# A helical minibinder against a bacterial toxin

The target is a bacterial toxin, or possibly one domain of it. The site considered here lies toward its N-terminal end and takes in two helical stretches and their neighboring loops.

Target sequence: MTKKCNYSFSAEKNYKLISERKVSFEEIISVIESNCLLDIIEHPNPNKYSEQKMYIVKFNEYAYLVPFISEVDRAVFLKTIIPRHKATQKYLKIGKSNEK

Starting minibinder, 88 residues: QKKKKKLSKKEKKMLKYMMEYLKFAHEKIKKYRKKSGSDYNPKLFKMFKKRMKQTLKDMYKLAKKMGKGGKKVKKKIKYYKKELKKAQ

Predicted structure:
Amino acid sequence: MTKKCNYSFSAEKNYKLISERKVSFEEIISVIESNCLLDIIEHPNPNKYSEQKMYIVKFNEYAYLVPFISEVDRAVFLKTIIPRHKATQKYLKIGKSNEK
Amino acid sequence: QKKKKKLSKKEKKMLKYMMEYLKFAHEKIKKYRKKSGSDYNPKLFKMFKKRMKQTLKDMYKLAKKMGKGGKKVKKKIKYYKKELKKAQ
């Protein structure tokens, strides 16, 4: 039996993300809970950010990296939402006919 | 016109963000309520409504602190409260 995660985030960070990037934690959580994750990866700098993982989330035809910290009892704290061109290319295969 | 001698720089910046959030969330509740098409999402509709209500409460506290300078903010609060009642 799989129990759902309890997501949390900073309200101040959410306001900044909406203002600067037009994306919200609420929308990202909805994608995660709908089993529409593209991937979950380790932080690329594990020596400095150990225990951090990142969701890779498709939203509005773009891929976002969502760093998070897992805690006990399936508590998950979302740190930020990062639009990433390279992830969009890798996971959404946008605009590519030449694979050579 | 004299206003907002009482808001700190941090409070002024937060108020600006809250104003932008209300515009953003108002568009989102209209989007996610539409029953036709792929945008219908009652969970997000409810989440944004709850979020807007709390944001309006926080904005009202700042507007009261501003005294006369908060009149424009209170007018915005009344507008969005009316829009939230329509969305229920």

Nothing here is measured: all structures and binding effects are computational predictions. Each mutant is built from the best design so far, called the parent, and compared with it. Replacements are always in the binder. The starting design has no reliable placement on the target, so its contacts are unknown.

## The first and second binder helices

Y17F/E20M removes a hydroxyl and a negative charge from the first helix, where neither old residue has a known partner. Relative to the parent, the predicted interaction is neither stronger nor weaker. The placement stays uncertain, so this added hydrophobicity seems insufficient to anchor the helix.

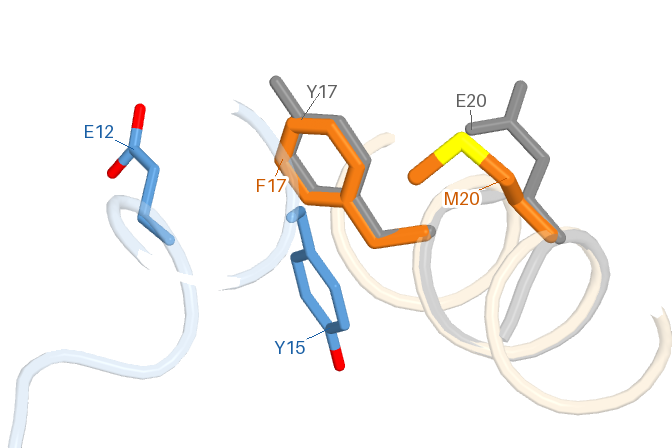
Y17F/E20M with target E12 and Y15, the old binder laid onto the new pose, with old side chains gray, new ones orange and target residues blue. Dashes in these pictures mark polar contacts in a single prediction; only those that persist from model to model count as bonds in the text.

E20V/R51E puts valine in the first helix and reverses a charge in the second, at positions with undefined contacts. The way I see it, this is a predicted loss for binding. No dependable pose explains it, though valine's low helix propensity could contribute.

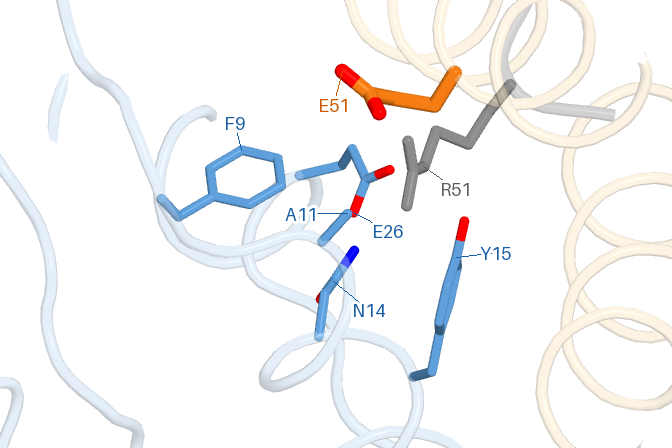
R51E with target F9, N14, Y15 and E26.

M18V/R51L trades two long side chains, also without assigned partners, for branched hydrophobic ones. With both in place, binding is expected to decrease. The complex remains unresolved, and I cannot separate the effect of another helical valine from that of the leucine.

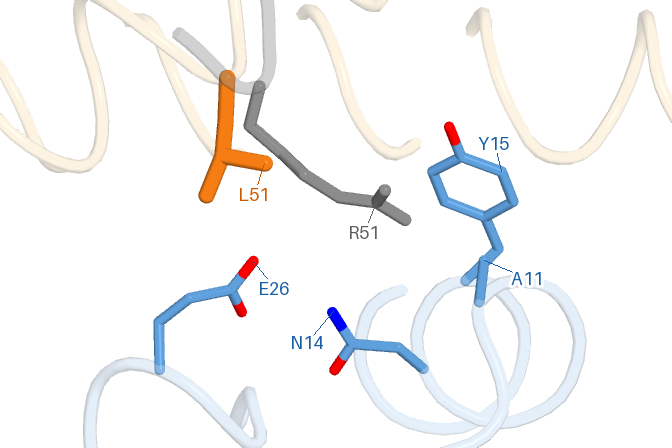
R51L with target A11, N14, Y15 and E26.

L44I/F48M reshapes two hydrophobic residues a turn apart on the second helix, their original contacts unknown. Given these replacements, the mutant is expected to roughly equal the parent. Binder I44 grazes target E27 and S30, while binder M48 finds no lasting partner, probably too little contact to matter.

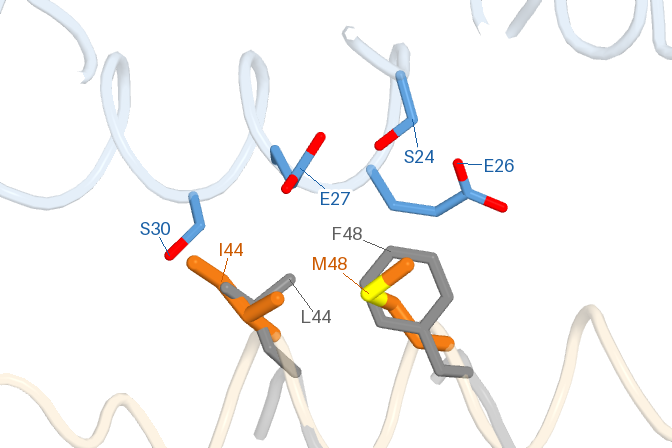
L44I/F48M with target S24, E26, E27 and S30.

Y17F/K31A drops a hydroxyl and shortens a lysine on the unplaced first helix. Modelled binding is about as strong as the parent's, and the pose is still unsettled. Y17F has now appeared in two neutral pairs, suggesting that this hydroxyl matters little in the starting design.

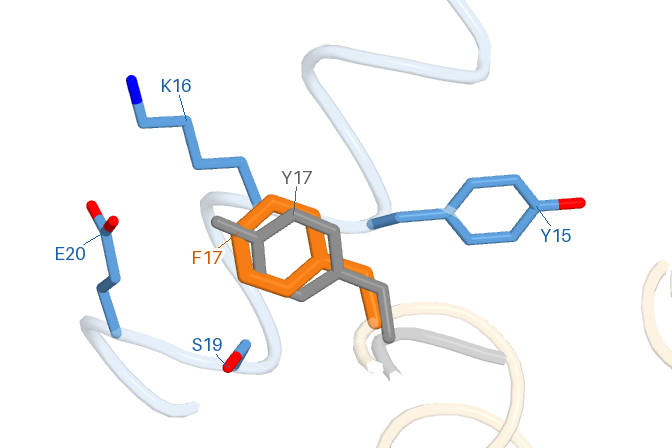
Y17F with target Y15, K16, S19 and E20.

## Binder positions 14, 24 and 44

K4S/M14L changes a loop lysine near the binder's N-terminus and a first-helix methionine, neither with established contacts. I read the prediction as a non-event for binding. No trustworthy interface emerges to interpret.

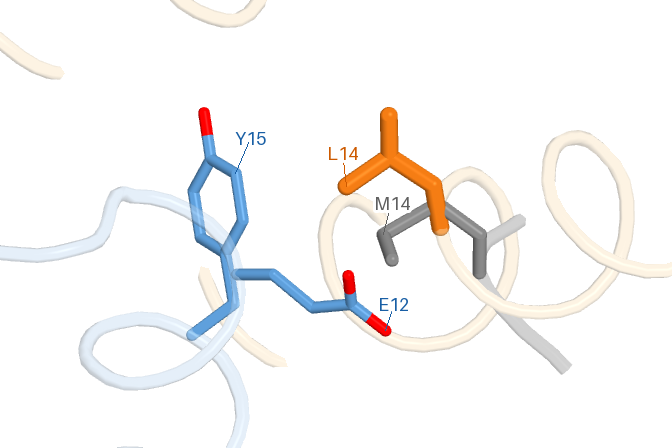
M14L with target E12 and Y15.

M14L/M59I replaces a methionine of unknown role in each helix. Once these are included, binding is expected to stay level with the parent. Docking remains ambiguous, and both replacements preserve hydrophobic character, which may be why little changes.

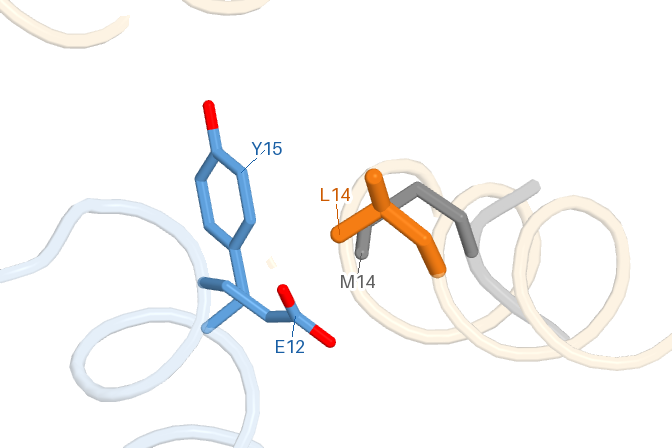
M14L alongside target E12 and Y15.

Y17D/L44Y exchanges a first-helix ring for a short acid and adds a ring to the second helix, again with no prior contacts to go on. The mutant is expected to fall short of the parent in binding. Its pose is unreliable, but aspartate is a plausible liability, since it offers little packing surface and forms helices poorly.

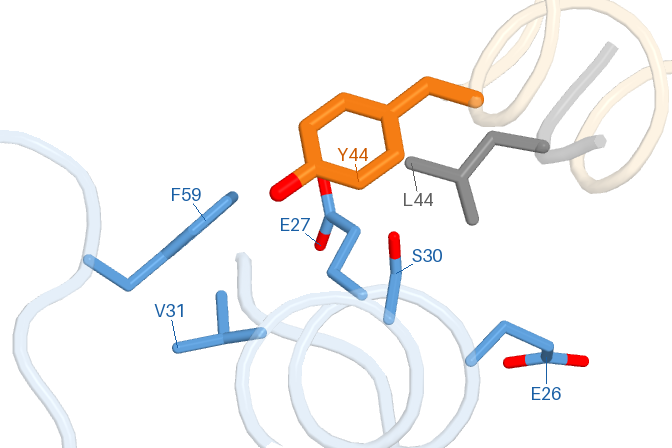
L44Y with target E26, E27, S30, V31 and F59.

F24A/L44Y pairs the same tyrosine with removal of a first-helix phenyl ring whose partners are unknown. Relative to the parent, the computed interaction is essentially unchanged, with no settled placement. This points toward Y17D as the cause of the previous loss, although neither mutant isolates it.

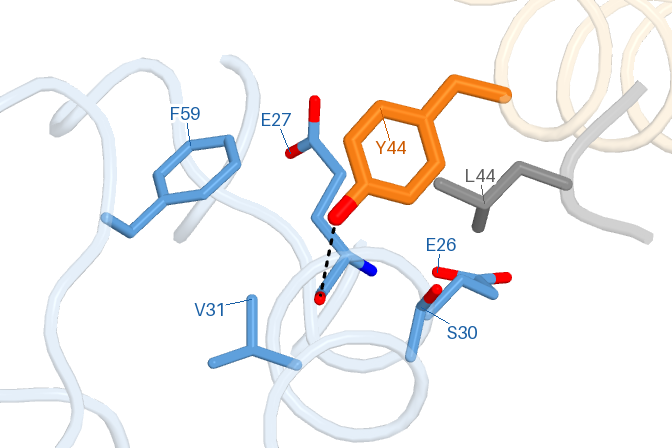
L44Y alongside target E26, E27 and S30.

M14W/F24E introduces a large aromatic residue and an acid at two first-helix positions with unassigned contacts. As I see it, the pair makes no real difference to predicted binding. Yet binder W14 rests against target E12 and Y15, and binder E24 meets target I18 and forms a salt bridge with target K22. These plausible contacts do not explain the lack of a gain.

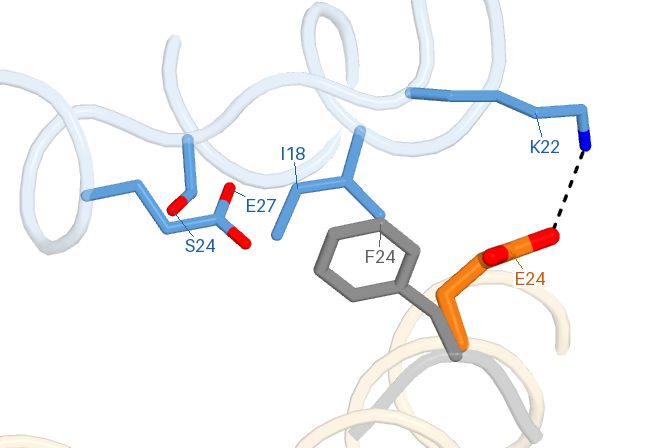
F24E with target I18, K22, S24 and E27.

F24H/L44R makes two hydrophobic residues of undetermined contact more polar. With this pair, binding is expected to hold at the parent's level. The geometry is too uncertain to say whether the arginine finds an acidic partner.

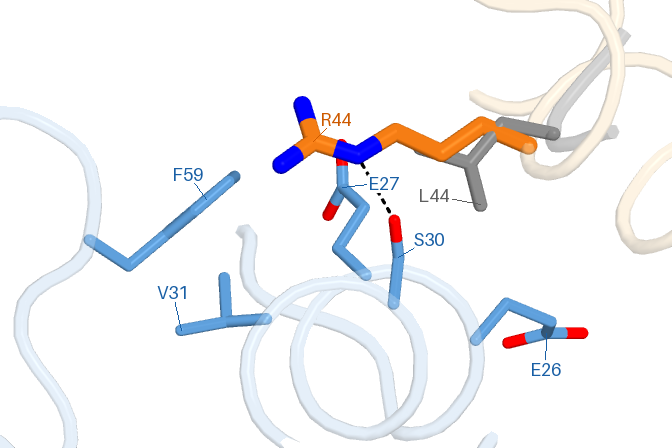
L44R with target E26, E27, S30, V31 and F59.

M14L/E20Q combines a conservative hydrophobic replacement with an acid-to-amide change, neither old residue having a defined partner. The mutant is expected to match the parent in binding. It too lacks a clear pose, and the starting design remains the parent.

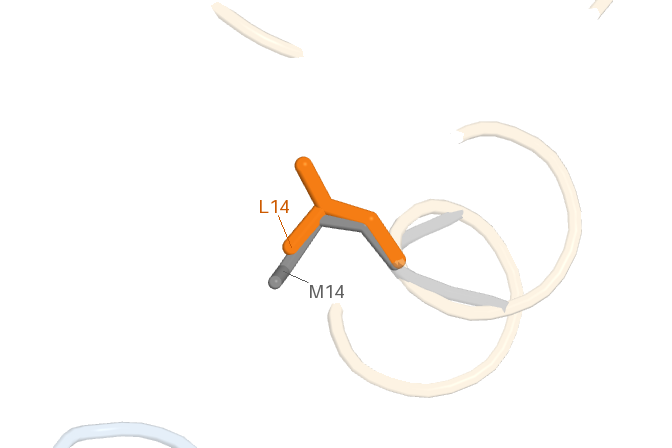
M14L with the old binder laid onto the new pose and no target residue close enough to draw.

## Around the target loop at K22

F24Y/K28Y places tyrosines a turn apart on the first helix, where the old contacts are unknown. Relative to the parent, the predicted interaction is much stronger, and this mutant becomes the parent. Binder Y24 lies against target I18, K22 and E27, hydrogen bonding to the K22 backbone and to E27. Tyrosine plausibly suits this spot because its ring covers nonpolar surface while its hydroxyl satisfies polar groups. Binder Y28 has no persistent target contact, but the gain belongs to the pair.

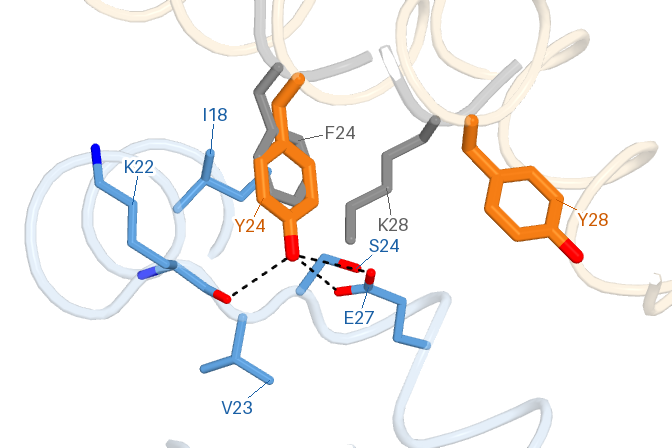
F24Y/K28Y with target I18, K22, V23, S24 and E27.

M14L/Y28K alters the methionine touching target E12 and Y15 and returns the noncontacting tyrosine to lysine. The way I see it, this is a large predicted loss. Binder L14 keeps the same partners, binder K28 gains a salt bridge to target E27, and binder L44 reaches target S30, so the contacts do not explain the drop. M14L appeared in neutral pairs earlier, albeit in a poorly placed parent. I therefore suspect that binder Y28 matters indirectly, perhaps by supporting the bound shape.

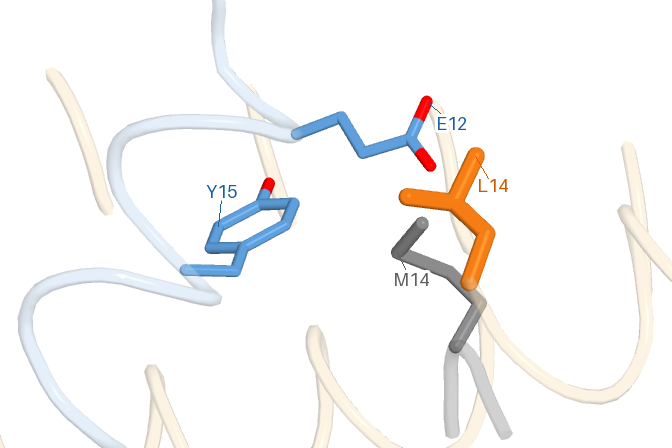
M14L with target E12 and Y15.

Y24F/F45A removes the hydroxyl from the ring at target K22 and E27 and truncates a second-helix phenylalanine with no stable target contact. With both changes, binding is expected to decrease sharply. Binder F24 retains the packing but loses the hydrogen bonds, while binder A45 makes no lasting contact either. The missing hydroxyl is a likely cause, though losing binder F45 could also loosen the fold.

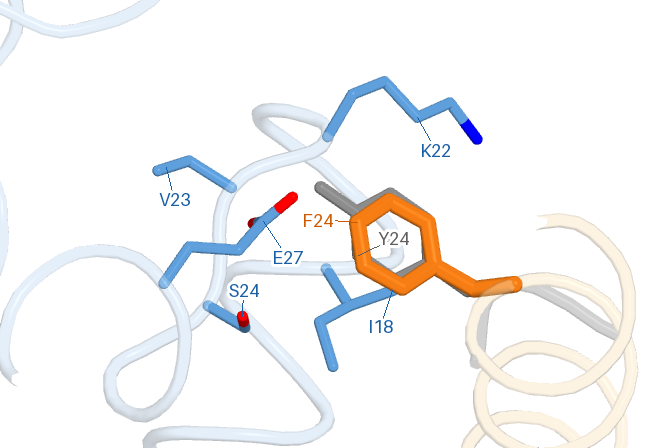
Y24F with target I18, K22, V23, S24 and E27.

## Along the target helices

Y17N/F48T replaces two rings with small polar groups: binder Y17 lies against target Y15, K16 and S19, and binder F48 against target E26 and E27. Given these replacements, the mutant is expected to fall far short of the parent in binding. Binder N17 still touches target Y15 and S19 and hydrogen bonds to the latter, and binder L44 picks up target S30, but binder T48 loses hold of the target. The new contacts apparently cannot repay the lost packing.

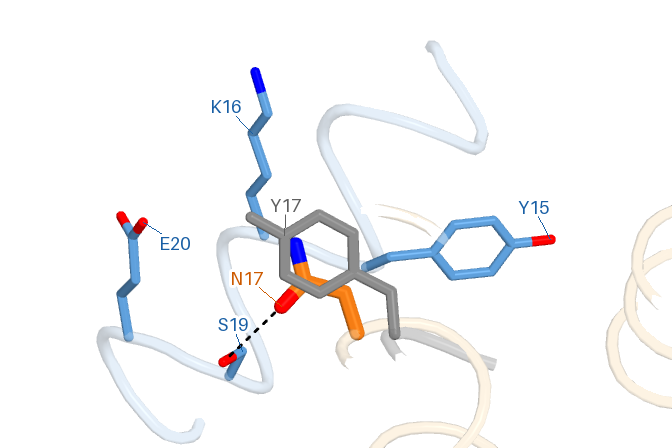
Y17N with target Y15, K16, S19 and E20.

Y17R/R51N changes that same tyrosine, along with an arginine that touches target F9 and forms a salt bridge with target E26. Relative to the parent, the modelled interaction is far stronger, and both replacements are carried forward. Binder R17 packs along target Y15 and K16 and forms a salt bridge with target E20, while binder N51 hydrogen bonds to target E26. Arginine's long stem probably preserves packing as its tip reaches the acid, and asparagine may be a more compact partner for target E26. Their separate contributions are unknown.

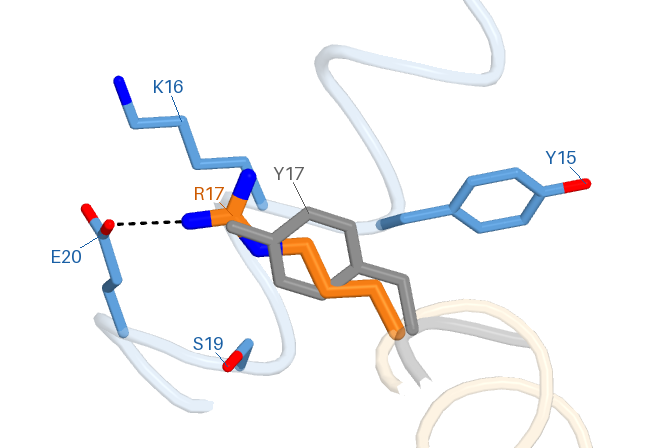
Y17R with target Y15, K16, S19 and E20.

M18Q/Y24I changes a methionine resting on target Y15 and the tyrosine engaging target I18, K22 and E27. I read the result as a predicted loss for binding, and the parent stays. Binder Q18 still meets target Y15, but binder I24 only brushes target I18. New contacts from binder R17 and E20 to target S19, and from binder L44 to target S30, do not compensate. Isoleucine's shorter reach and lack of a hydroxyl probably account for some of the loss, and the more polar glutamine may add to it.

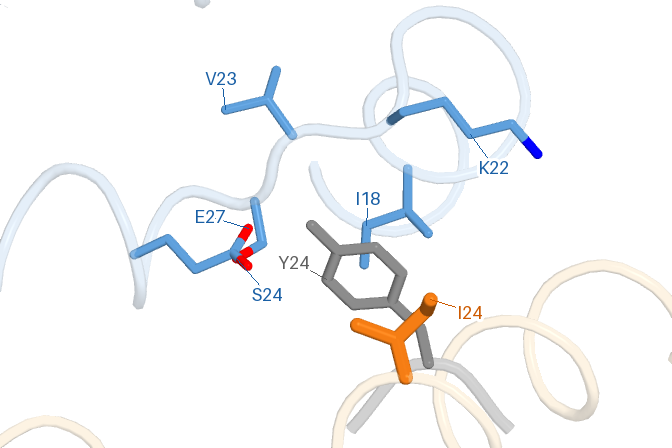
Y24I with target I18, K22, V23, S24 and E27.

## The whole interface

The best design carries Y17R/F24Y/K28Y/R51N. It has a confidently modelled interface and is predicted to bind far better than the start.

Final sequence: QKKKKKLSKKEKKMLKRMMEYLKYAHEYIKKYRKKSGSDYNPKLFKMFKKNMKQTLKDMYKLAKKMGKGGKKVKKKIKYYKKELKKAQ

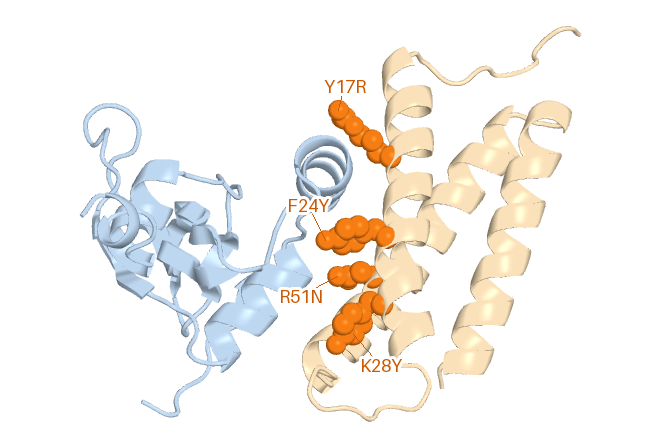
The final complex, with the target pale blue, the binder pale orange and side chains that differ from the start as orange spheres.

On the binder's first helix, the predictions favor side chains that combine packing with a polar interaction: tyrosine at 24 for target I18, K22 and E27, and arginine at 17 for target Y15, K16 and E20. They also favor keeping binder Y28, although its role is unexplained. Binder M14, M18 and Y21 gather around target Y15, joined by T55 from the second helix. Binder Y21 also hydrogen bonds to target E26, and binder E20 to target S19.

On the second helix, the favored design sets hydrophobic L44, M47 and F48 against the target stretch containing E26, E27 and I29. A neutral amide at binder position 51 hydrogen bonds to target E26, and binder K43 pairs with target E33 despite the nearby positive charge of target K4. Binder Y21, K43, M47 and T55 are never varied, so their roles rest on the modelled structure alone.

The predictions disfavor mutants that strip the hydroxyl or ring from binder Y24, shrink binder F45 or F48, put short polar residues at binder position 17, or pair a first-helix valine with glutamate or leucine at 51. An added salt bridge or hydrogen bond does not guarantee a predicted gain. Because every mutant carries two replacements, each single-position preference remains an inference.